Designing a Minibinder Against a Bacterial AAA Family ATPase

Target, a bacterial AAA family ATPase (possibly one domain of it): MFYHLETIEEFDFSFQPNLKDKEVIRLGSLDFIEQKTNVIFLGPPGVGKTHLSIGLGIKTCMAKYRVVFTSAQRLIEELMLSQRDGSLMERLMAYSRLHLLIIDELGYMPITREQANLLFQLISIRYKKGSIILTSNYNFGEWGRIFEDNVVASAIIDRLVHHARIFYISGSSYIEYSYRVFEFRSSRVL
Starting binder, a minibinder of 65 residues: FDDNFVLGMDTPEQAALDYQAITNPEYGEIYRQIRREARRRGEKLTPAEFHAEFKRRVEEYEARR

Structure prediction before any mutation:
């Protein structure tokens, strides 16, 4: 067992996971930060989603961007407390100033409707202002169970993936998706 | 916000310390304690100041194990 602080030369800072997909490697260019594109990693536990997210976070921070890493659970708890003490807008504005917010392990615990609404507000205030990296052990089709409401889950998914790149990671492979909302503000007309 | 990992590094060594804080729960708690204490004192630590203190506390923690 190494003490993590013993030598810098043994620590690998490169964004080169054991995954060989060119599109994952291309994330290391940080174009997604400049484009304010979200990045979503989905797949079973232990396939490297969190490691990829931390590596991208470190690379982004070394490029002098403002970066925060948090678990979904800690983030949601913070937003709940800030709502109760009247500081929610101040907290949301603080999160809106980040170039990258990494939200790890969405769906580890069930999410109430009130909590989902707070998460939706955060995702919405960041839209086209900054990037989110989000990881989850559950595919989008399973998010109805996480939020215990398919309508709420769909609203969060739609906002999150409106400007996003999605990676499904299953051991030795993954599939990238590009997602666009084809209903461009037409809901007010129809 | 204060319980999150606000990443801030100027050097590869500082990046390694941040990675270790995120991936080791006990180091992560030390990391967050320094952030909370600095905020309570109204201090804004540079990356160098923060990581020097983080390293010092981790070394003390490991010496007691």
């Amino acid at each position: 067992m190494f003490y993590h602080l013993e030598t810098i030369e043994e620590f690998d800072f490169s964004f080169q996971p054991n995954l060989k997909d060119k599109e994952v490697i291309r994330l290391g260019s940080l174009d997604f930060i400049e484009q304010k594109t979200n990045v979503i990693f989905l797949g079973p536990p232990g396939v490297g989603k969190t490691h990829l997210s931390i590596g991208l976070g470190i690379k982004t921070c070394m490029a002098k961007y403002r970066v925060v890493f948090t678990s979904a659970q800690r983030l949601i708890e913070e937003l709940m407390l800030s709502q109760r003490d009247g500081s929610l807008m101040e907290r949301l504005m603080a999160y809106s100033r980040l170039h990258l917010l990494i939200i790890d392990e969405l769906g580890y615990m069930p999410i109430t409707r009130e909590q989902a609404n707070l998460l939706f507000q955060l995702i919405s205030i960041r839209y086209k202002k900054g990037s989110i990296i989000l990881t989850s052990n559950y595919n989008f089709g399973e998010w109805g169970r996480i939020f215990e409401d398919n309508v709420v889950a769909s609203a969060i998914i739609d906002r999150l993936v409106h400007h996003a790149r999605i990676f499904y990671i299953s051991g030795s492979s993954y599939i990238e998706y590009s997602y666009r909302v084809f209903e461009f503000r037409s809901s007010r007309v129809l | 916000f204060d319980d999150n990992f606000v990443l801030g590094m100027d050097t590869p060594e500082q990046a390694a310390l941040d990675y270790q804080a995120i991936t080791n729960p006990e180091y992560g708690e030390i990391y967050r304690q320094i952030r909370r204490e600095a905020r309570r004192r109204g201090e804004k630590l540079t990356p160098a100041e923060f990581h020097a203190e983080f390293k010092r506390r981790v070394e003390e923690y490991e010496a007691r194990r």

AAA family ATPases use the energy of ATP to do mechanical work on other molecules. Every structure and outcome below was computed, not measured; the effects are plausible forecasts from a structural model that no experiment has confirmed.

The site on the target combined a flexible N-terminal stretch, a helix carrying His51, Ile54, Ile58, Cys61 and Met62, a strand running from Val67 to Thr70, and helical residues that included Arg74, Glu78, Ala94 and Tyr95. Much of this surface was nonpolar, with polar and charged groups toward one side. The starting binder laid its first loop along the strand. There, the binder's Phe1 sat among the target's Val68, Arg91, Ala94, Tyr95 and Leu98, while its Phe5 and Leu7 paired backbone to backbone with the target's Phe69 and Val67. The binder's first helix covered Ile54 and the N-terminal stretch.

The first variant carried the replacement Tyr19 to Gln, in the binder's first helix. It was inferior to the starting design by the score, so Tyr19 stayed. Tyr19 had rested against the target's Phe11, Ile54 and Ile58 and hydrogen-bonded to His51. The model gave no dependable placement for Gln19, but glutamine lacks an aromatic ring, and lost nonpolar contact may have contributed.

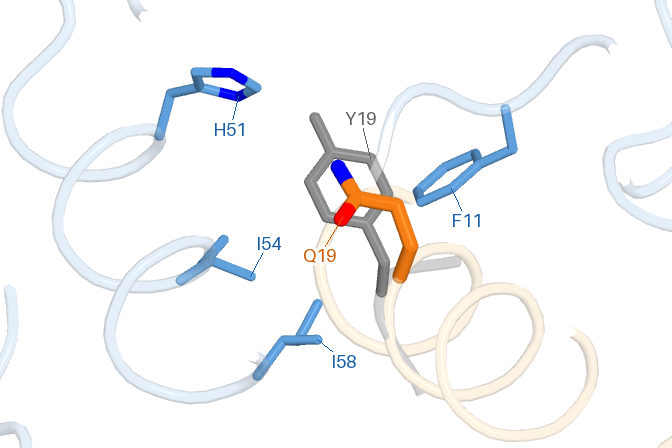
Tyr19 to Gln is shown with the variant laid onto the earlier design's pose, the old side chain gray, the new one orange, and the target's Phe11, His51, Ile54 and Ile58 blue. Each close-up shows one of several predicted models, with close polar atoms joined by dashes; the text counts only contacts that most of the models share.

The next variant combined Asp3 to Leu, Glu13 to Ser and Ala16 to Trp. It was predicted to bind worse than the starting design, which was kept. Asp3 and Glu13 had made only marginal contact, with the target's Arg74 and Ile8 respectively, while Ala16 had sat against Phe11. Tryptophan is far larger than alanine and may have been hard to fit, but the three replacements were not separated and the new pose was unreliable.

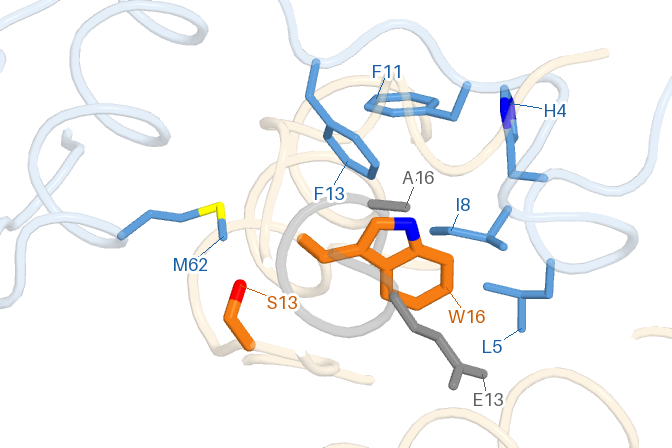
Ala16 to Trp and Glu13 to Ser are shown with the variant laid onto the earlier design's pose, near the target's His4, Leu5, Ile8, Phe11, Phe13 and Met62.

Ile22 to Tyr, also in the first helix, came next. Its computed binding went down, and Ile22 was retained. This isoleucine had nestled against the target's Ile54 and Phe69. The tyrosine could not be placed with confidence; its greater bulk may have suited the spot poorly.

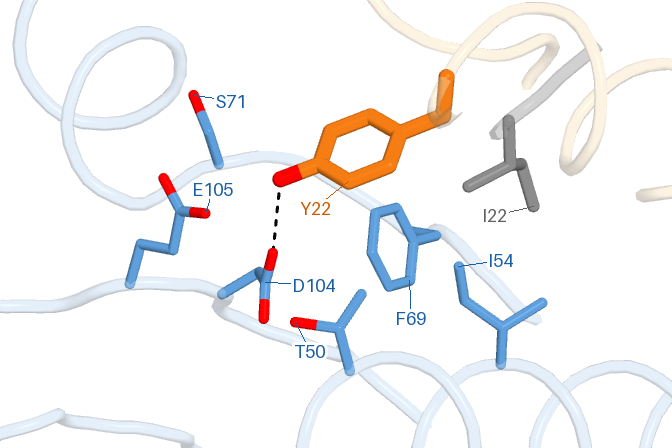
This close-up shows Ile22 to Tyr near the target's Thr50, Ile54, Phe69, Ser71, Asp104 and Glu105.

At the start of the binder's loop, Phe1 was replaced with Met. The variant scored about level with the starting design, which remained the best design so far. Met1 kept the backbone hydrogen bond to the target's Glu78 and the contacts with Tyr95 and Leu98, but lost those with Val68, Arg91 and Ala94. Methionine is also nonpolar, which may be why the smaller contact area cost so little.

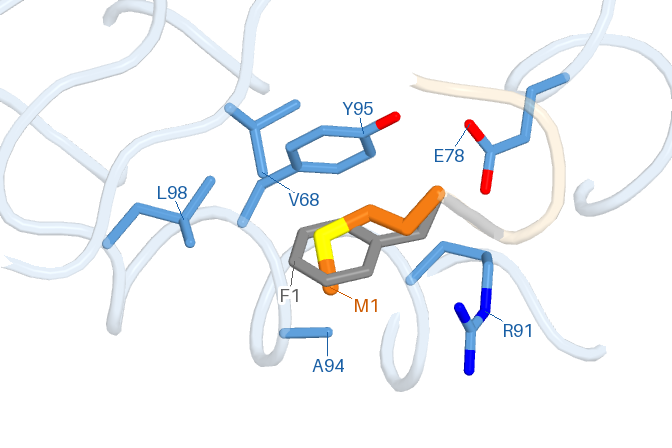
This close-up shows Phe1 to Met near the target's Val68, Glu78, Arg91, Ala94, Tyr95 and Leu98.

The replacement Asn4 to His was made in the same loop. This variant was superior by the score and became the best design so far. Asn4 had touched the target's Val68 and Thr70 and hydrogen-bonded to Thr70, Glu78 and Tyr95. His4 preserved all of these and also lay against Arg74, Glu78 and Tyr95. Its larger, polar ring probably allowed both kinds of contact, even though Phe1 lost its backbone hydrogen bond to Glu78 and Gln20 its contact with Leu5.

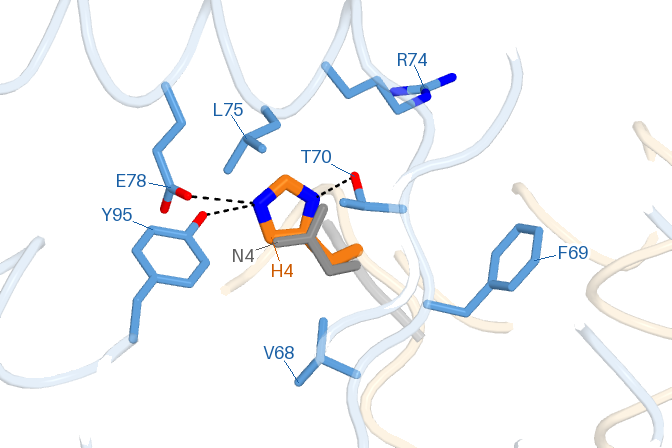
This close-up shows Asn4 to His near the target's Val68, Phe69, Thr70, Arg74, Leu75, Glu78 and Tyr95.

Another variant returned His4 to Asn and added Leu17 to Tyr and Glu59 to Lys. It scored far below the best design so far, and His4, Leu17 and Glu59 all stayed. Leu17 had been in contact with the target's Phe2, which Glu59 only grazed. Loss of the histidine ring may have contributed, but the replacements came together and none had a dependable pose, so the blame cannot be divided.

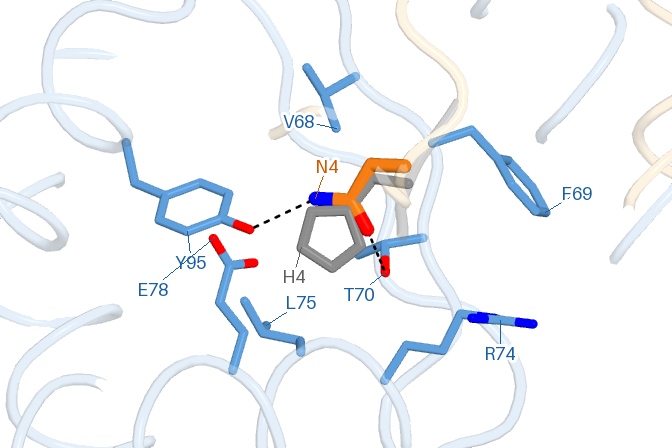
This close-up shows His4 to Asn near the target's Val68, Phe69, Thr70, Arg74, Leu75, Glu78 and Tyr95.

Thr11 to Asp, just before the first helix, was tried alone. It was predicted to destabilize the complex severely, and Thr11 was kept. Thr11 had made only a glancing contact with the target's Met62. A negative charge is poorly matched to a nonpolar neighbor, but so slight a contact does not account for so large a drop.

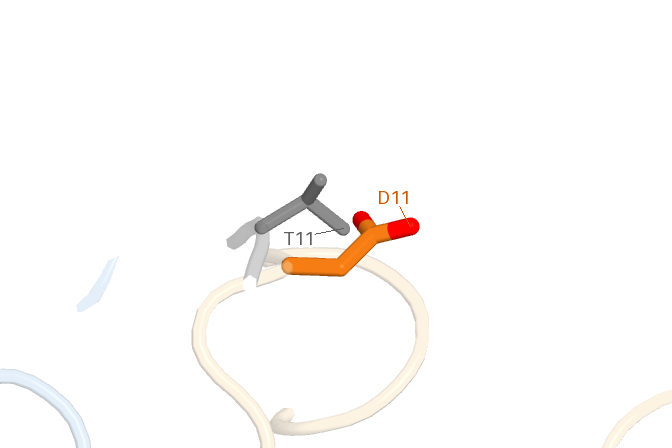
This close-up shows Thr11 to Asp, with no target residue close enough to be drawn.

Three replacements were then combined: Leu7 to Phe, Tyr19 to Gln and Thr23 to Leu. The variant was predicted to bind better, and all three were carried forward. Leu7 had contacted the target's Gly57, Cys61 and Val67; Phe7 kept these and its backbone pairing with Val67, and reached Ile58 and Phe69. Gln19 gave up Tyr19's contacts with His51 and Ile58, but stayed beside Ile54, touched Glu6 and hydrogen-bonded to that residue's backbone. Leu23 settled against His51 and Ile54, where Thr23 had scarcely reached Ile54. The added nonpolar surface probably helped, though this variant does not show which replacement mattered most.

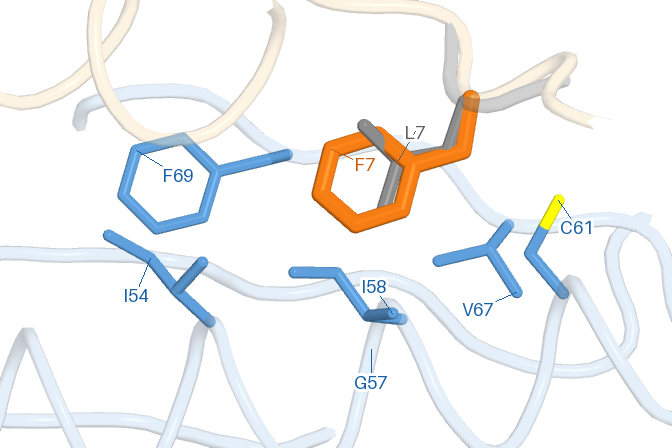
This close-up shows Leu7 to Phe near the target's Ile54, Gly57, Ile58, Cys61, Val67 and Phe69.

Leu23 to Ser tested one of those positions alone. Its computed binding went down sharply, so Leu23 remained. The contacts with the target's His51 and Ile54 disappeared, and Met9's regained contact with Met62 did not make up for them. Serine is small and polar, and probably could not replace leucine's nonpolar surface.

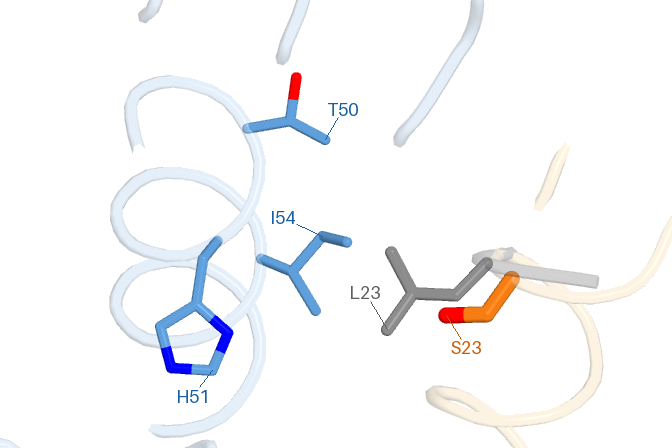
This close-up shows Leu23 to Ser near the target's Thr50, His51 and Ile54.

In the binder's loop, Met9 was replaced with Phe. The variant scored above its predecessor, and Phe9 was carried forward. Met9 had touched only the target's Cys61, whereas Phe9 met Ile58, Cys61 and Met62. This larger nonpolar contact plausibly outweighed the loss of a salt bridge between the binder's Asp10 and the target's Lys64.

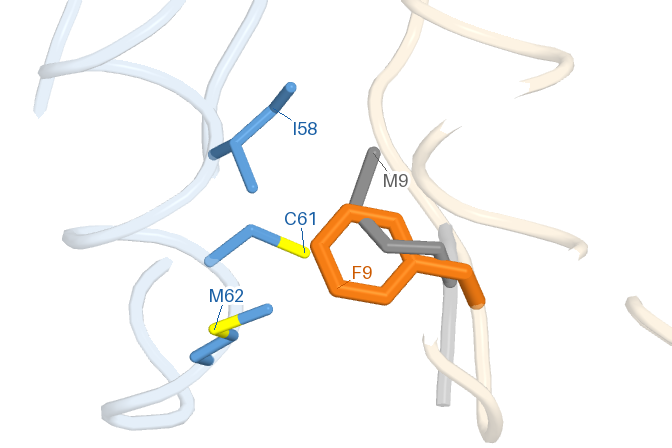
This close-up shows Met9 to Phe near the target's Ile58, Cys61 and Met62.

The following variant joined Phe1 to His, Ala16 to Leu and Leu17 to Phe. It was far inferior by the score, and the earlier residues were kept. Phe1 had sat among the target's Val68, Ala94, Tyr95 and Leu98; His1 only brushed Glu78 and Leu81. Leu16 kept Ala16's contacts with His4 and Leu5 but lost Tyr3, and Phe17 held none of Leu17's contacts with Phe2 and Tyr3. Lost nonpolar contact is a likely factor, but the share of each replacement is unknown.

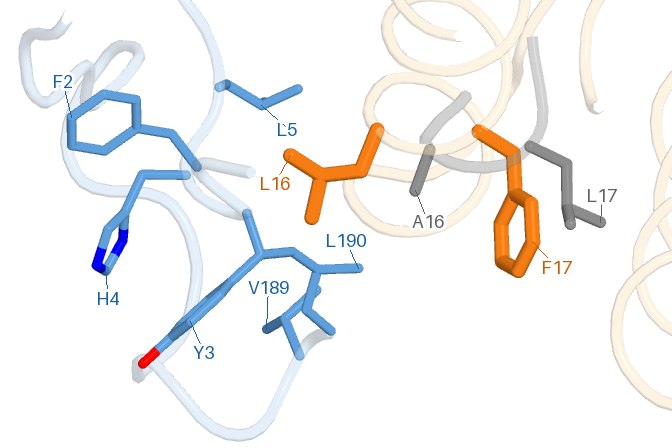
This close-up shows Ala16 to Leu and Leu17 to Phe near the target's Phe2, Tyr3, His4, Leu5, Val189 and Leu190.

Glu29 to Met and Arg32 to Val were made together in the binder's second helix. The pair was predicted to weaken binding greatly, and neither was adopted. Glu29 had formed a salt bridge with the target's Arg74, and Arg32 had lain against the same residue despite their like charges. Neither new side chain held a steady contact. Losing the opposite charge of Glu29 may have hurt, but the two effects were not separated.

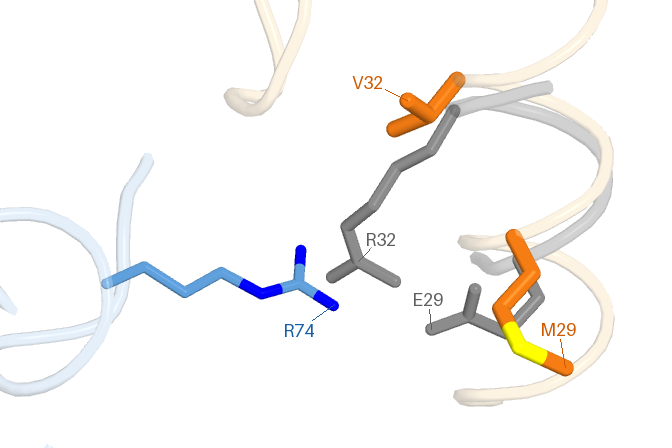
This close-up shows Arg32 to Val and Glu29 to Met near the target's Arg74.

Asp18 to Thr and Phe54 to Leu formed another pair. This variant was predicted to stabilize the complex relative to the best design so far, and both replacements were carried forward. Neither position steadily touched the target before or after. Small shifts appeared elsewhere, including new contacts from the binder's Tyr27 and Val58 to the target's Met1, but the contacts do not clearly explain the gain.

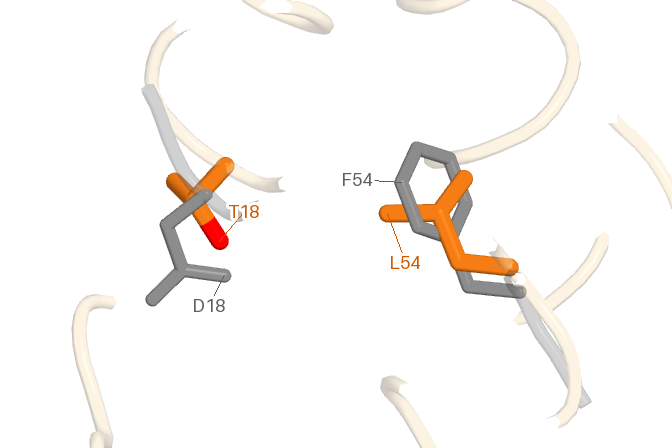
This close-up shows Asp18 to Thr and Phe54 to Leu, with no target residue close enough to be drawn.

Phe7 to Asp put a charged side chain into the loop. The variant scored far below the best design so far, and Phe7 stayed. Asp7 kept the backbone pairing with the target's Val67 and a contact with Cys61, but lost the side-chain contacts with Gly57, Ile58, Val67 and Phe69. A negative charge was probably a poor match for this nonpolar patch.

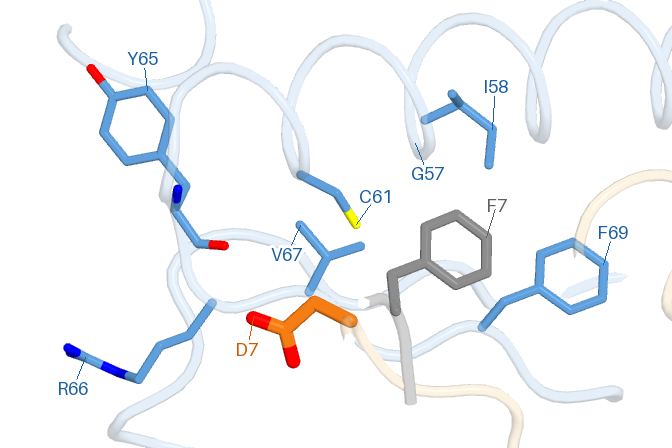
This close-up shows Phe7 to Asp near the target's Gly57, Ile58, Cys61, Tyr65, Arg66, Val67 and Phe69.

Ile22 to Phe revisited the first helix. Its computed binding fell steeply, and Ile22 was kept. Phe22 still touched the target's Ile54 and Phe69, so its direct contacts do not explain the result. As with tyrosine there, extra bulk may have been the difficulty; nearby, Gln19 lost Ile54 and Tyr27 lost Met1.

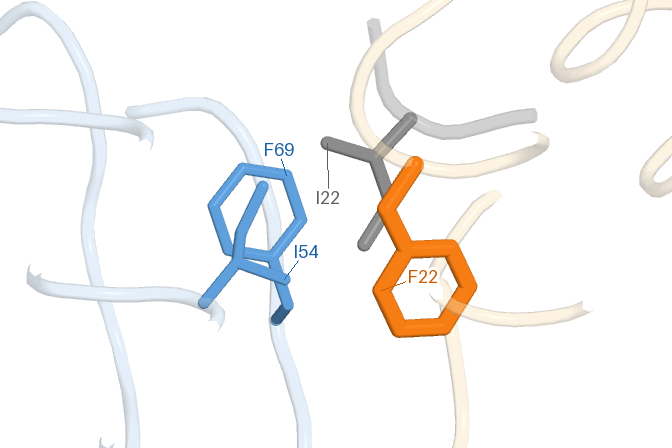
This close-up shows Ile22 to Phe near the target's Ile54 and Phe69.

The overall best was therefore the variant that added Asp18 to Thr and Phe54 to Leu to the earlier gains: His4, Phe7, Phe9, Gln19 and Leu23. It was predicted to bind far better than the starting design.

Best design: FDDHFVFGFDTPEQAALTQQAILNPEYGEIYRQIRREARRRGEKLTPAEFHAELKRRVEEYEARR

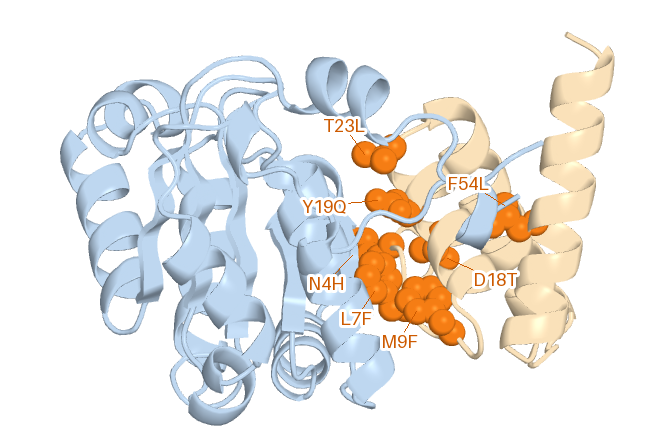
The whole final complex is shown with the target pale blue, the binder pale orange, and the side chains that differ from the starting design as orange spheres.

For this target, the predictions favored a binder whose first loop follows the strand from Val67 to Thr70 and fills the nonpolar surface beside it. Positions 7 and 9 called for large nonpolar side chains, and phenylalanine served at both; aspartate at position 7 was strongly disfavored. Position 1 tolerated phenylalanine or methionine about equally, while histidine there was tried only within a losing combination. Position 4 favored histidine, which combined hydrogen bonding with broader contact near Thr70, Glu78 and Tyr95. In the first helix, position 22 favored isoleucine over bulkier aromatics, and position 23 favored leucine over serine. Glutamine at position 19 lost when tried alone but belonged to a winning combination, so its value appeared to depend on its surroundings. Keeping Glu29 and Arg32 near the target's Arg74 seemed prudent, though they were changed only together. The predictions also warned against a negative charge at position 11, and the gain from positions 18 and 54 showed that residues away from the interface can matter for reasons the contacts do not reveal.